# Reading an antibody interface with XisI

The starting design is an antibody Fv set against the XisI protein of Cyanobacteriota, with VH mainly on the target's strands and loops and VL on a helical patch.

Starting design: VH: EVTLKESGPALVKPTQTLTLTCTFSGFSIRYPNFQAGWIRQPPGKALEWLANILAGNLKVYNPSLKNRLTISKDTSKNQVVLTMTNMDPVDTATYYCARQGIDEFDVWGQGTMVTVSS VL: DIQMTQSPSSLSASVGDRVTITCLASEDIYNRLAWYQQKPGKAPKLLIYAADKLESGVPSRFSGSGSGTDYTLTISSLQPEDFATYYCQQGFTLSLTFGGGTKVEIK

Target: MDKLTQYREAVQKLLSQYASDDHSDDQVEVQLIFDVDRDHYQWMNVGWQGFDRVYRCIIHIDIKDGKIWIQQNLTDQNPAEELIKMGVAREDIVLGLQPPYKRPYTDYGVA

The predicted pose of the binder on its target:
């Protein structure tokens, strides 16, 4: 299994596990949106809580140039560390929410 | 108007664990890219940064205190929490929480004085 | 770790004076610098961010300048409410660092 295939499987497995552990309201749907052709992976919550519209991207991960980019994380979890436990190299994870000049200080990849 | 309020004990004995809570009003900490930190100030002394929680739940600690600090958020209560273990009289200070913009603290709580003595 | 050396540690000045406070970083911080004002018994208040950008609601007599390792806060005409302690803070690294403070006192 090449590295890209391994990373795709790790990201999909991670998001599937997180979404199955989420206890959303009956009227809020958990949607996993996996574009494997373009390497965009999202967990969305879509629905209603009472009178409030719920339309929210909870986690967004991309794979670009052999690196896993964490573009959004609204959870209290640490997806970067979970990916490392699944065998992803630390230098292949980029914290996309951090501006480029801070990334060298995160102890993850810099792209 | 965004306000922050620190709460916790005013007096702590040496070796005990301090837990401080920062409650946000007028601003949801579920906001995408929310960032916040804790800063302390011993009486008559300079500000000292303790910890941040950054966008994407990235946690950063002052290296000189790293093994003693834990920062977390409780989005259900709109709170940021700091825990500091093994308190010592030299840790006597006013403790502030603050919301962080890019890398500056744009809104501060009023501070809470914590005295560590026998 | 980036160390911030602030000078002077204190100064005495009169209302109307031009006041200059300097902050020296141990290495380049690429304009990632903030200035705070703190009055006795109060929380700090943000004045300047990104070295030279004035925070909303801060009087225009405050200005920031500098680059590289050398940064300056200027109060063009000191007012009675400006007697306070001022702190710089670098935000370039993840580990944030404050200067030692400058106390501005009435002469």
């Amino acid at each position: 299994m090449d590295k890209l295939t391994q990373y795709r499987e790790a990201v999909q497995k991670l998001l599937s596990q997180y979404a199955s552990d989420d206890h959303s309201d009956d009227q809020v749907e958990v949607q996993l949106i996996f574009d494997v052709d373009r390497d965009h992976y999202q967990w969305m919550n879509v629905g209603w809580q009472g009178f409030d519209r719920v339309y929210r991207c909870i986690i967004h991960i991309d794979i670009k140039d052999g690196k896993i980019w964490i573009q959004q994380n609204l959870t209290d979890q640490n997806p970067a560390e979970e990916l490392i436990k699944m065998g992803v190299a630390r230098e292949d994870i980029v914290l996309g929410l951090q501006p480029p000049y801070k990334r060298p200080y995160t102890d993850y990849g810099v792209a | 108007e965004v306000t922050l309020k620190e709460s916790g004990p005013a007096l702590v004995k040496p070796t005990q664990t301090l837990t401080l809570t920062c409650t946000f009003s007028g601003f949801s900490i579920r906001y995408p890219n929310f960032q916040a930190g804790w800063i302390r100030q011993p009486p008559g002394k300079a500000l000292e940064w303790l910890a941040n929680i950054l966008a994407g739940n990235l946690k950063v600690y002052n290296p000189s205190l790293k093994n003693r600090l834990t920062i977390s958020k409780d989005t259900s209560k709109n709170q940021v929490v700091l825990t500091m273990t093994n308190m010592d009289p030299v840790d006597t200070a006013t403790y502030y929480c603050a919301r962080q913009g890019i890398d500056e603290f744009d809104v501060w709580g009023q501070g809470t004085m914590v005295t560590v003595s026998s | 770790d980036i160390q911030m050396t602030q000078s002077p540690s204190s100064l005495s000045a009169s209302v109307g004076d031009r006041v200059t406070i300097t902050c020296l970083a141990s290495e380049d911080i690429y304009n990632r610098l903030a200035w705070y004002q703190q009055k006795p018994g109060k929380a700090p208040k943000l004045l300047i961010y990104a070295a030279d950008k004035l925070e909303s609601g801060v009087p225009s007599r405050f200005s920031g300048s500098g680059s590289g390792t050398d940064y300056t806060l200027t109060i063009s005409s000191l007012q009675p409410e400006d007697f306070a302690t001022y702190y710089c803070q670098q935000g370039f690294t993840l580990s944030l660092t404050f200067g030692g403070g400058t106390k501005v006192e009435i002469k």

Binder residues are labelled VH or VL and numbered sequentially along each chain; unlabelled residues are the target's. CDR-H2 meets target Asn73, Asp76, Leu95, Leu97 and Gln98, while CDR-L3 covers Tyr101, Lys102, Tyr105 and Thr106.

All structures and outcomes here are computed, not measured. Each variant mutates the template, the best design so far, and is compared with it.

## 1. VH Ala55 to Tyr

What does an aromatic ring do here in CDR-H2?

Result: The mutation is predicted to be harmful. Tyrosine keeps alanine's contacts with Leu97 and Gln98 and adds a hydrogen bond to Gln72. However, VL Thr93 loses its backbone bond to Lys102, suggesting that the bulk shifts the binder.

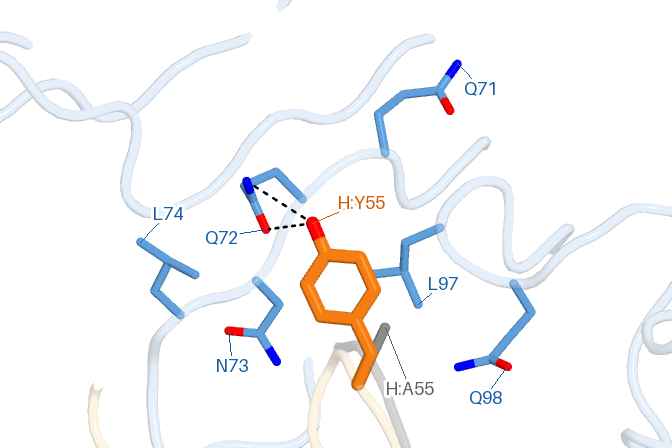
VH Ala55 to Tyr near Gln72, Leu97 and Gln98, with the old side chain gray, the new orange and target residues blue. Each close-up shows one of several predicted models, with close polar atoms joined by dashes; only those that persist from model to model count as bonds in the text.

## 2. VL Phe92 to Leu

Can leucine replace a ring in CDR-L3?

Result: The modelled interface improves, and this variant becomes the template. Both side chains rest against Tyr101 and Tyr105; the smaller hydrophobe may fit them more comfortably.

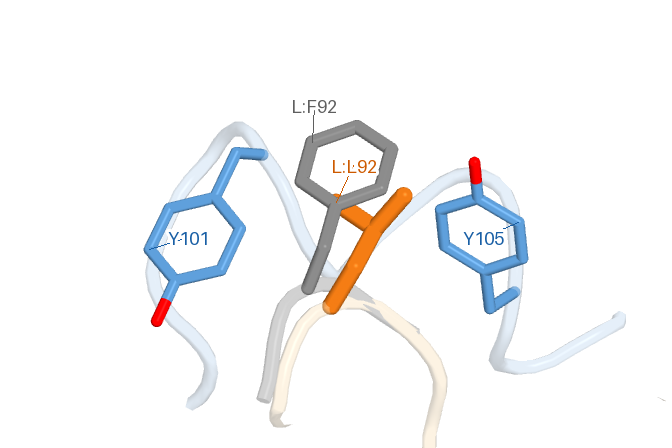
VL Phe92 to Leu beside Tyr101 and Tyr105.

## 3. VL Leu94 to Trp

How does a larger hydrophobe fare further along CDR-L3?

Result: This is a poorer predicted binder. Tryptophan retains Lys102 and Thr106 and reaches Leu95 and Gln98, but gives up leucine's contact with Tyr105, which may matter more.

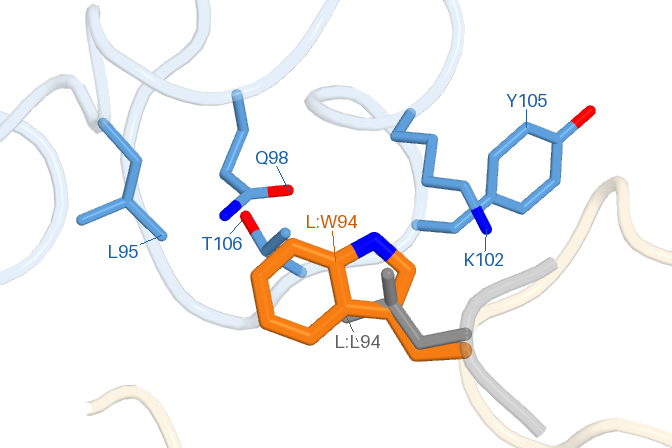
VL Leu94 to Trp among Leu95, Gln98, Lys102, Tyr105 and Thr106.

## 4. VH Gly56 to Tyr

What if CDR-H2's glycine gains a side chain?

Result: The change is predicted to be severely damaging. Glycine's backbone hydrogen-bonds to Asn73, a close approach that may leave little room for a ring. The variant cannot be placed reliably, so its contacts are unknown.

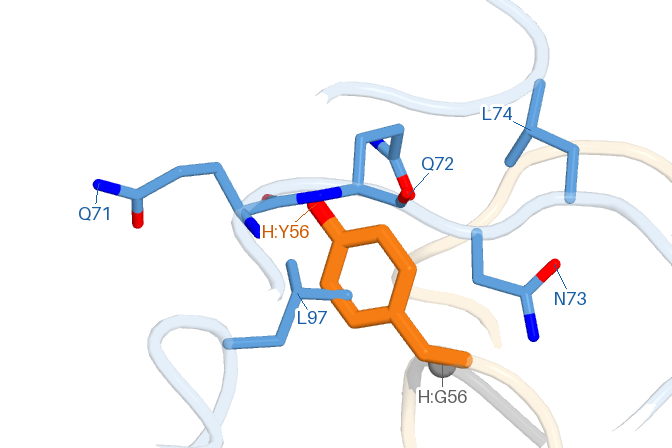
VH Gly56 to Tyr, overlaid on the earlier pose near Gln72, Asn73 and Leu97.

## 5. VH Ile102 to Asp

Does a negative charge here in CDR-H3 matter?

Result: It is predicted to be harmless, with no gain. Like isoleucine, aspartate only grazes Tyr101 and Lys102, forming no salt bridge. VL Thr93 loses its backbone bond to Lys102 without evident cost.

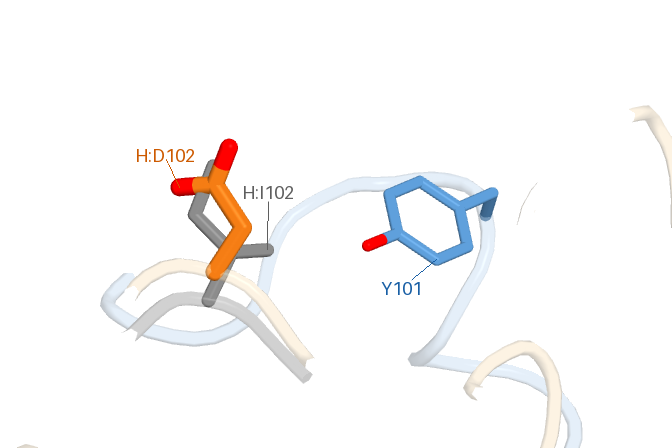
VH Ile102 to Asp near Tyr101.

## 6. VH Gly56 to Phe

What about a ring without the hydroxyl?

Result: This is a far poorer predicted binder. Glycine's bond to Asn73 gives way to an uncertain pose, and the hydroxyl alone seems unlikely to explain tyrosine's outcome.

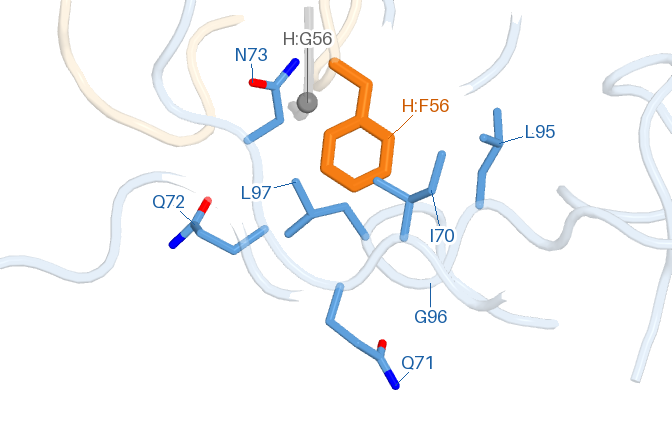
VH Gly56 to Phe near Ile70, Asn73 and Leu97.

## 7. VL Arg32 to Lys

Are the two basic residues interchangeable in CDR-L1?

Result: Lysine is predicted to be helpful and joins the template. It still lies against Tyr101 but lacks arginine's hydrogen bond to it. VH Asp103 gains a salt bridge with Lys102, which may outweigh that loss.

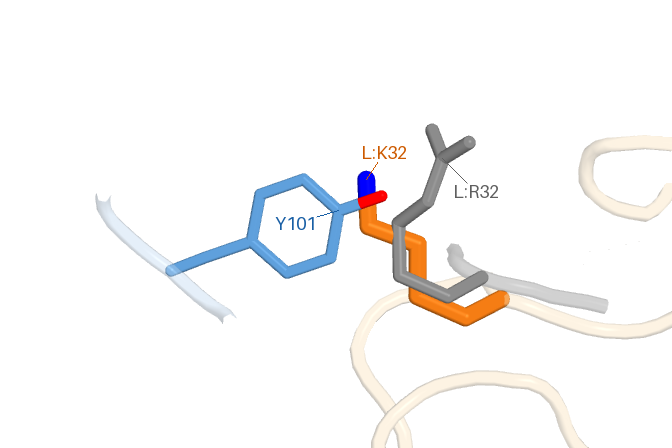
VL Arg32 to Lys beside Tyr101.

## 8. VH Pro32 to Thr

What follows from replacing CDR-H1's proline?

Result: The modelled interface improves greatly, and the mutation is carried forward. Proline only brushes Gln72 and Leu74 in the template, and threonine only Leu74. Elsewhere, VH Tyr31 settles against Arg56, VH Asn33 hydrogen-bonds to Gln72, and framework VH Lys73 forms a salt bridge with Asp76. VH Arg30 also no longer sits near the like-charged Arg56. Removing proline's constraint probably lets the loop resettle.

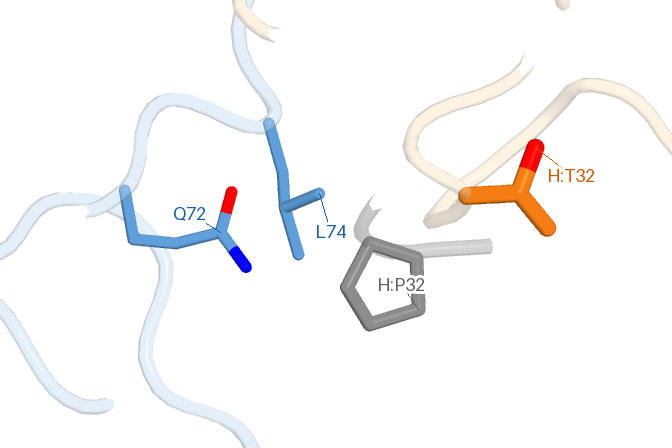
VH Pro32 to Thr near Gln72 and Leu74.

## 9. VH Tyr31 to Met

Can a flexible hydrophobe replace this CDR-H1 ring?

Result: The modelled interface deteriorates sharply. Tyrosine lies against Arg56 and Ile58, whereas methionine scarcely reaches Leu74. The new Gln72 bond and Asp76 salt bridge vanish, and VH Arg30 approaches Arg56 again, suggesting that the ring anchors the loop.

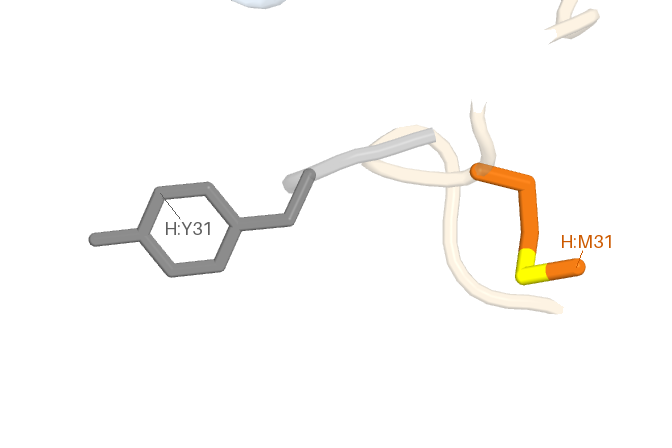
VH Tyr31 to Met, with the old binder overlaid on the new pose and no target residue close enough to draw.

## 10. VL Thr93 to Met

What does a longer side chain do here in CDR-L3?

Result: It is predicted to be tolerated, and the template stands. Methionine keeps the Tyr105 contact and restores a backbone bond to Lys102 that the template now lacks, with no apparent benefit.

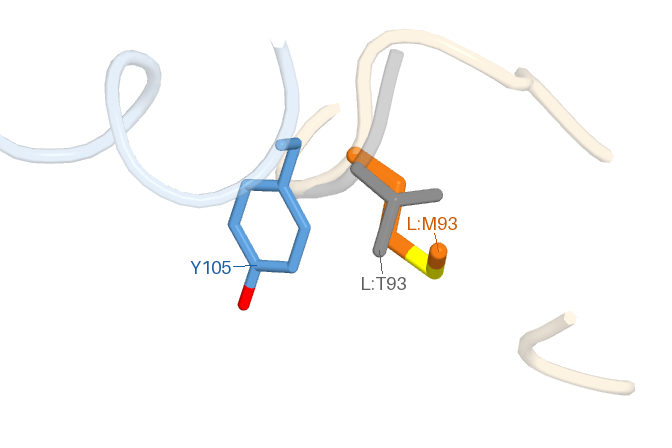
VL Thr93 to Met beside Tyr105.

## 11. VH Gly56 to Phe

Does this mutation behave differently in the current template?

Result: Again it is predicted to be very harmful. This time phenylalanine keeps the Asn73 backbone bond and contacts Ile70, Asn73, Leu95 and Leu97. VH Ala55 gains contact with Leu97 but loses its backbone bond to Gln98, so accommodating the ring may distort the loop.

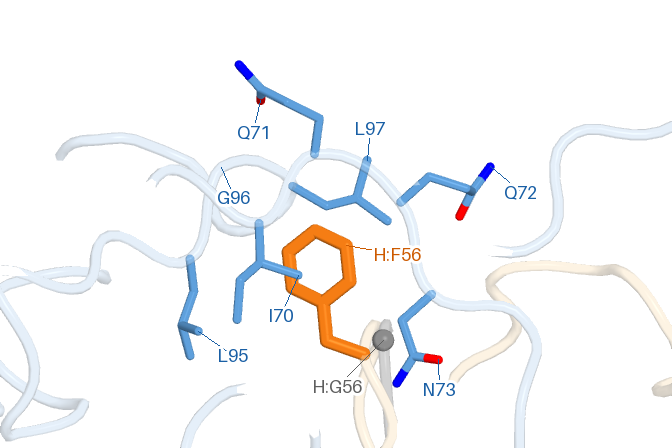
VH Gly56 to Phe among Ile70, Asn73, Leu95 and Leu97.

## 12. VH Gln100 to Glu

What if this CDR-H3 amide becomes an acid?

Result: Predicted binding is about the same, so the template stays. Neither residue steadily touches the target. VH Ala55 loses its Gln98 bond here too, so that loss alone is unlikely to explain the previous outcome.

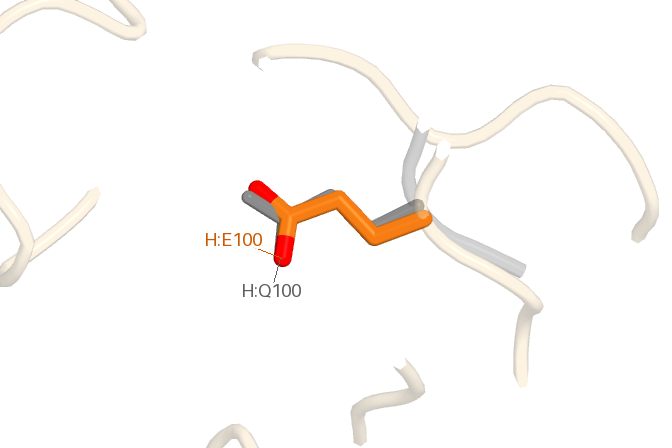
VH Gln100 to Glu, with no target residue near enough to show.

## 13. VH Thr32 to Ser

Does threonine's methyl group matter in CDR-H1?

Result: Removing it is predicted to be damaging. Serine skims Gln72 and Leu97 as well as Leu74, and CDR-H2 gains some packing, but the Arg56, Gln72 and Asp76 contacts that came with threonine disappear. Simply lacking proline is apparently insufficient; threonine's branching may shape the loop.

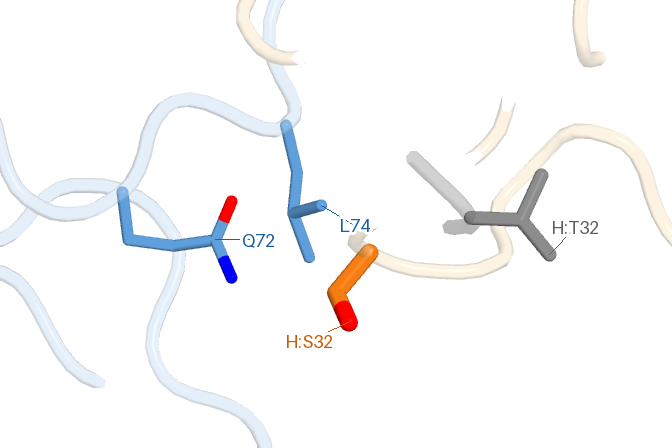
VH Thr32 to Ser near Gln72 and Leu74.

## 14. VL Leu94 to Thr

How does a small polar residue fare at this CDR-L3 position?

Result: It is predicted to be harmless but is not adopted. Threonine keeps Lys102 and Tyr105 and hydrogen-bonds to the latter's backbone. VH Leu58 picks up the relinquished Thr106 contact, perhaps compensating.

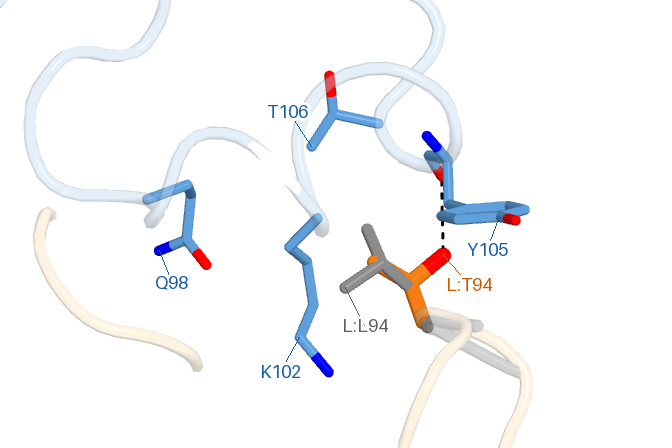
VL Leu94 to Thr among Gln98, Lys102, Tyr105 and Thr106.

## 15. VH Thr32 to Phe

What about a large side chain at this CDR-H1 position?

Result: The variant is a much poorer predicted binder. Phenylalanine only grazes Gln72, Leu74 and Leu97. The same three contacts are lost as with serine, and VH Arg30 returns near Arg56, where repulsion may add to the cost.

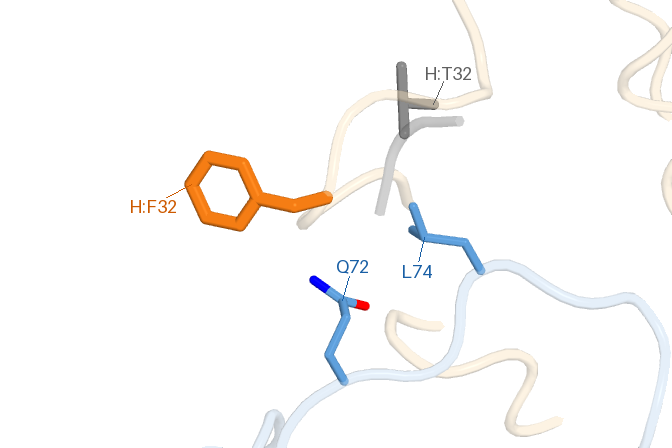
VH Thr32 to Phe near Gln72 and Leu74.

## 16. VH Ile102 to Gln

What does a neutral polar residue do here in CDR-H3?

Result: The modelled interface holds level, and the template is unchanged. Glutamine turns isoleucine's glancing contact with Tyr101 into a hydrogen bond, which may merely repay the cost of shedding water.

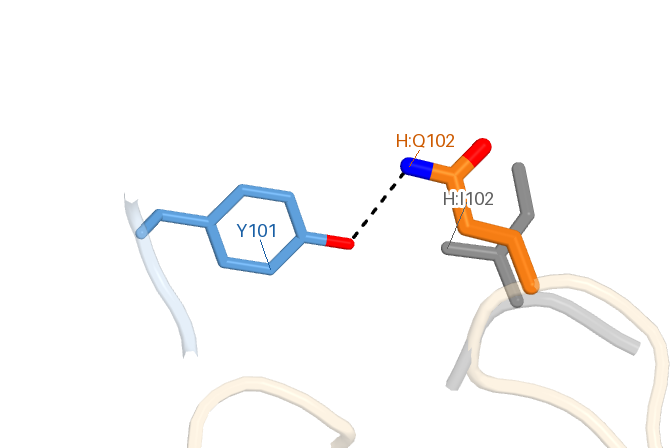
VH Ile102 to Gln beside Tyr101.

## 17. VH Asn33 to Arg

How does a long, positive side chain fare here in CDR-H1?

Result: The modelled interface deteriorates. Both residues lie against Leu97, but arginine bonds to its backbone in place of asparagine's bond to Gln72. VH Lys73 also loses its salt bridge with Asp76. These losses seem to outweigh contacts gained by VH Ala55 and VL Thr93.

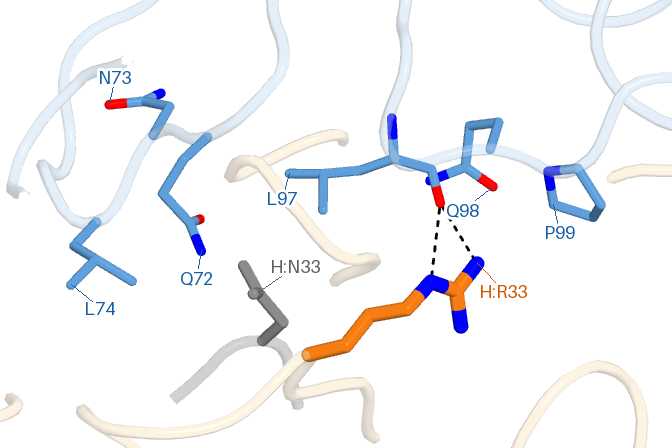
VH Asn33 to Arg near Gln72, Leu97 and Gln98.

## What XisI wants from a binder

The best design is variant 8, which combines VL Phe92 to Leu, VL Arg32 to Lys and VH Pro32 to Thr. It is a far better predicted binder than the start, with a confidently modelled interface.

Final design: VH: EVTLKESGPALVKPTQTLTLTCTFSGFSIRYTNFQAGWIRQPPGKALEWLANILAGNLKVYNPSLKNRLTISKDTSKNQVVLTMTNMDPVDTATYYCARQGIDEFDVWGQGTMVTVSS VL: DIQMTQSPSSLSASVGDRVTITCLASEDIYNKLAWYQQKPGKAPKLLIYAADKLESGVPSRFSGSGSGTDYTLTISSLQPEDFATYYCQQGLTLSLTFGGGTKVEIK

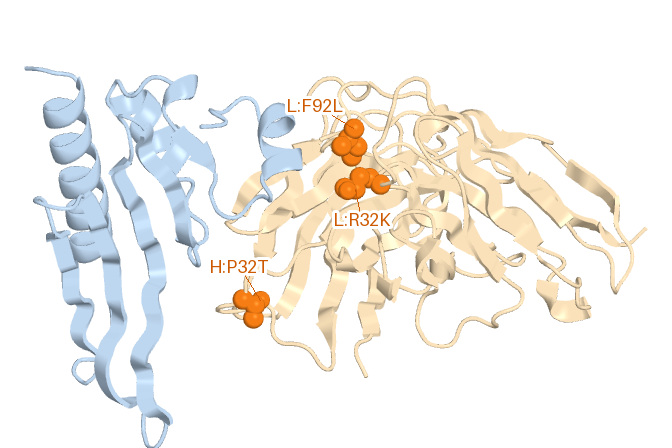
The final complex, with the target pale blue, the binder pale orange and the side chains that differ from the start as orange spheres.

On the target's strands and loops, the predictions favor an aromatic VH Tyr31 against Arg56 and Ile58, a small, branched VH Thr32, and the short amide of VH Asn33 at Gln72. They favor keeping VH Ala55 and VH Gly56 small, with their backbones bonded to Gln98 and Asn73. VH Asn57 and positive VH Lys73 engage Asp76, while hydrophobic VH Leu58 covers Leu95 and Gln98.

On the helical patch, they favor VL Lys32 against Tyr101 and moderately sized side chains against Tyr105: leucine at VL 92, and leucine or threonine at VL 94. Acidic VH Asp103 and the backbone of VL Gly91 hold Lys102. The mutations tried at VH 100, VH 102 and VL 93 make little difference.

The predictions argue against aromatic rings at VH 32, VH 55, VH 56 and VL 94, and against methionine at VH 31, proline or serine at VH 32, and arginine at VH 33. An added contact is best judged alongside what it displaces elsewhere.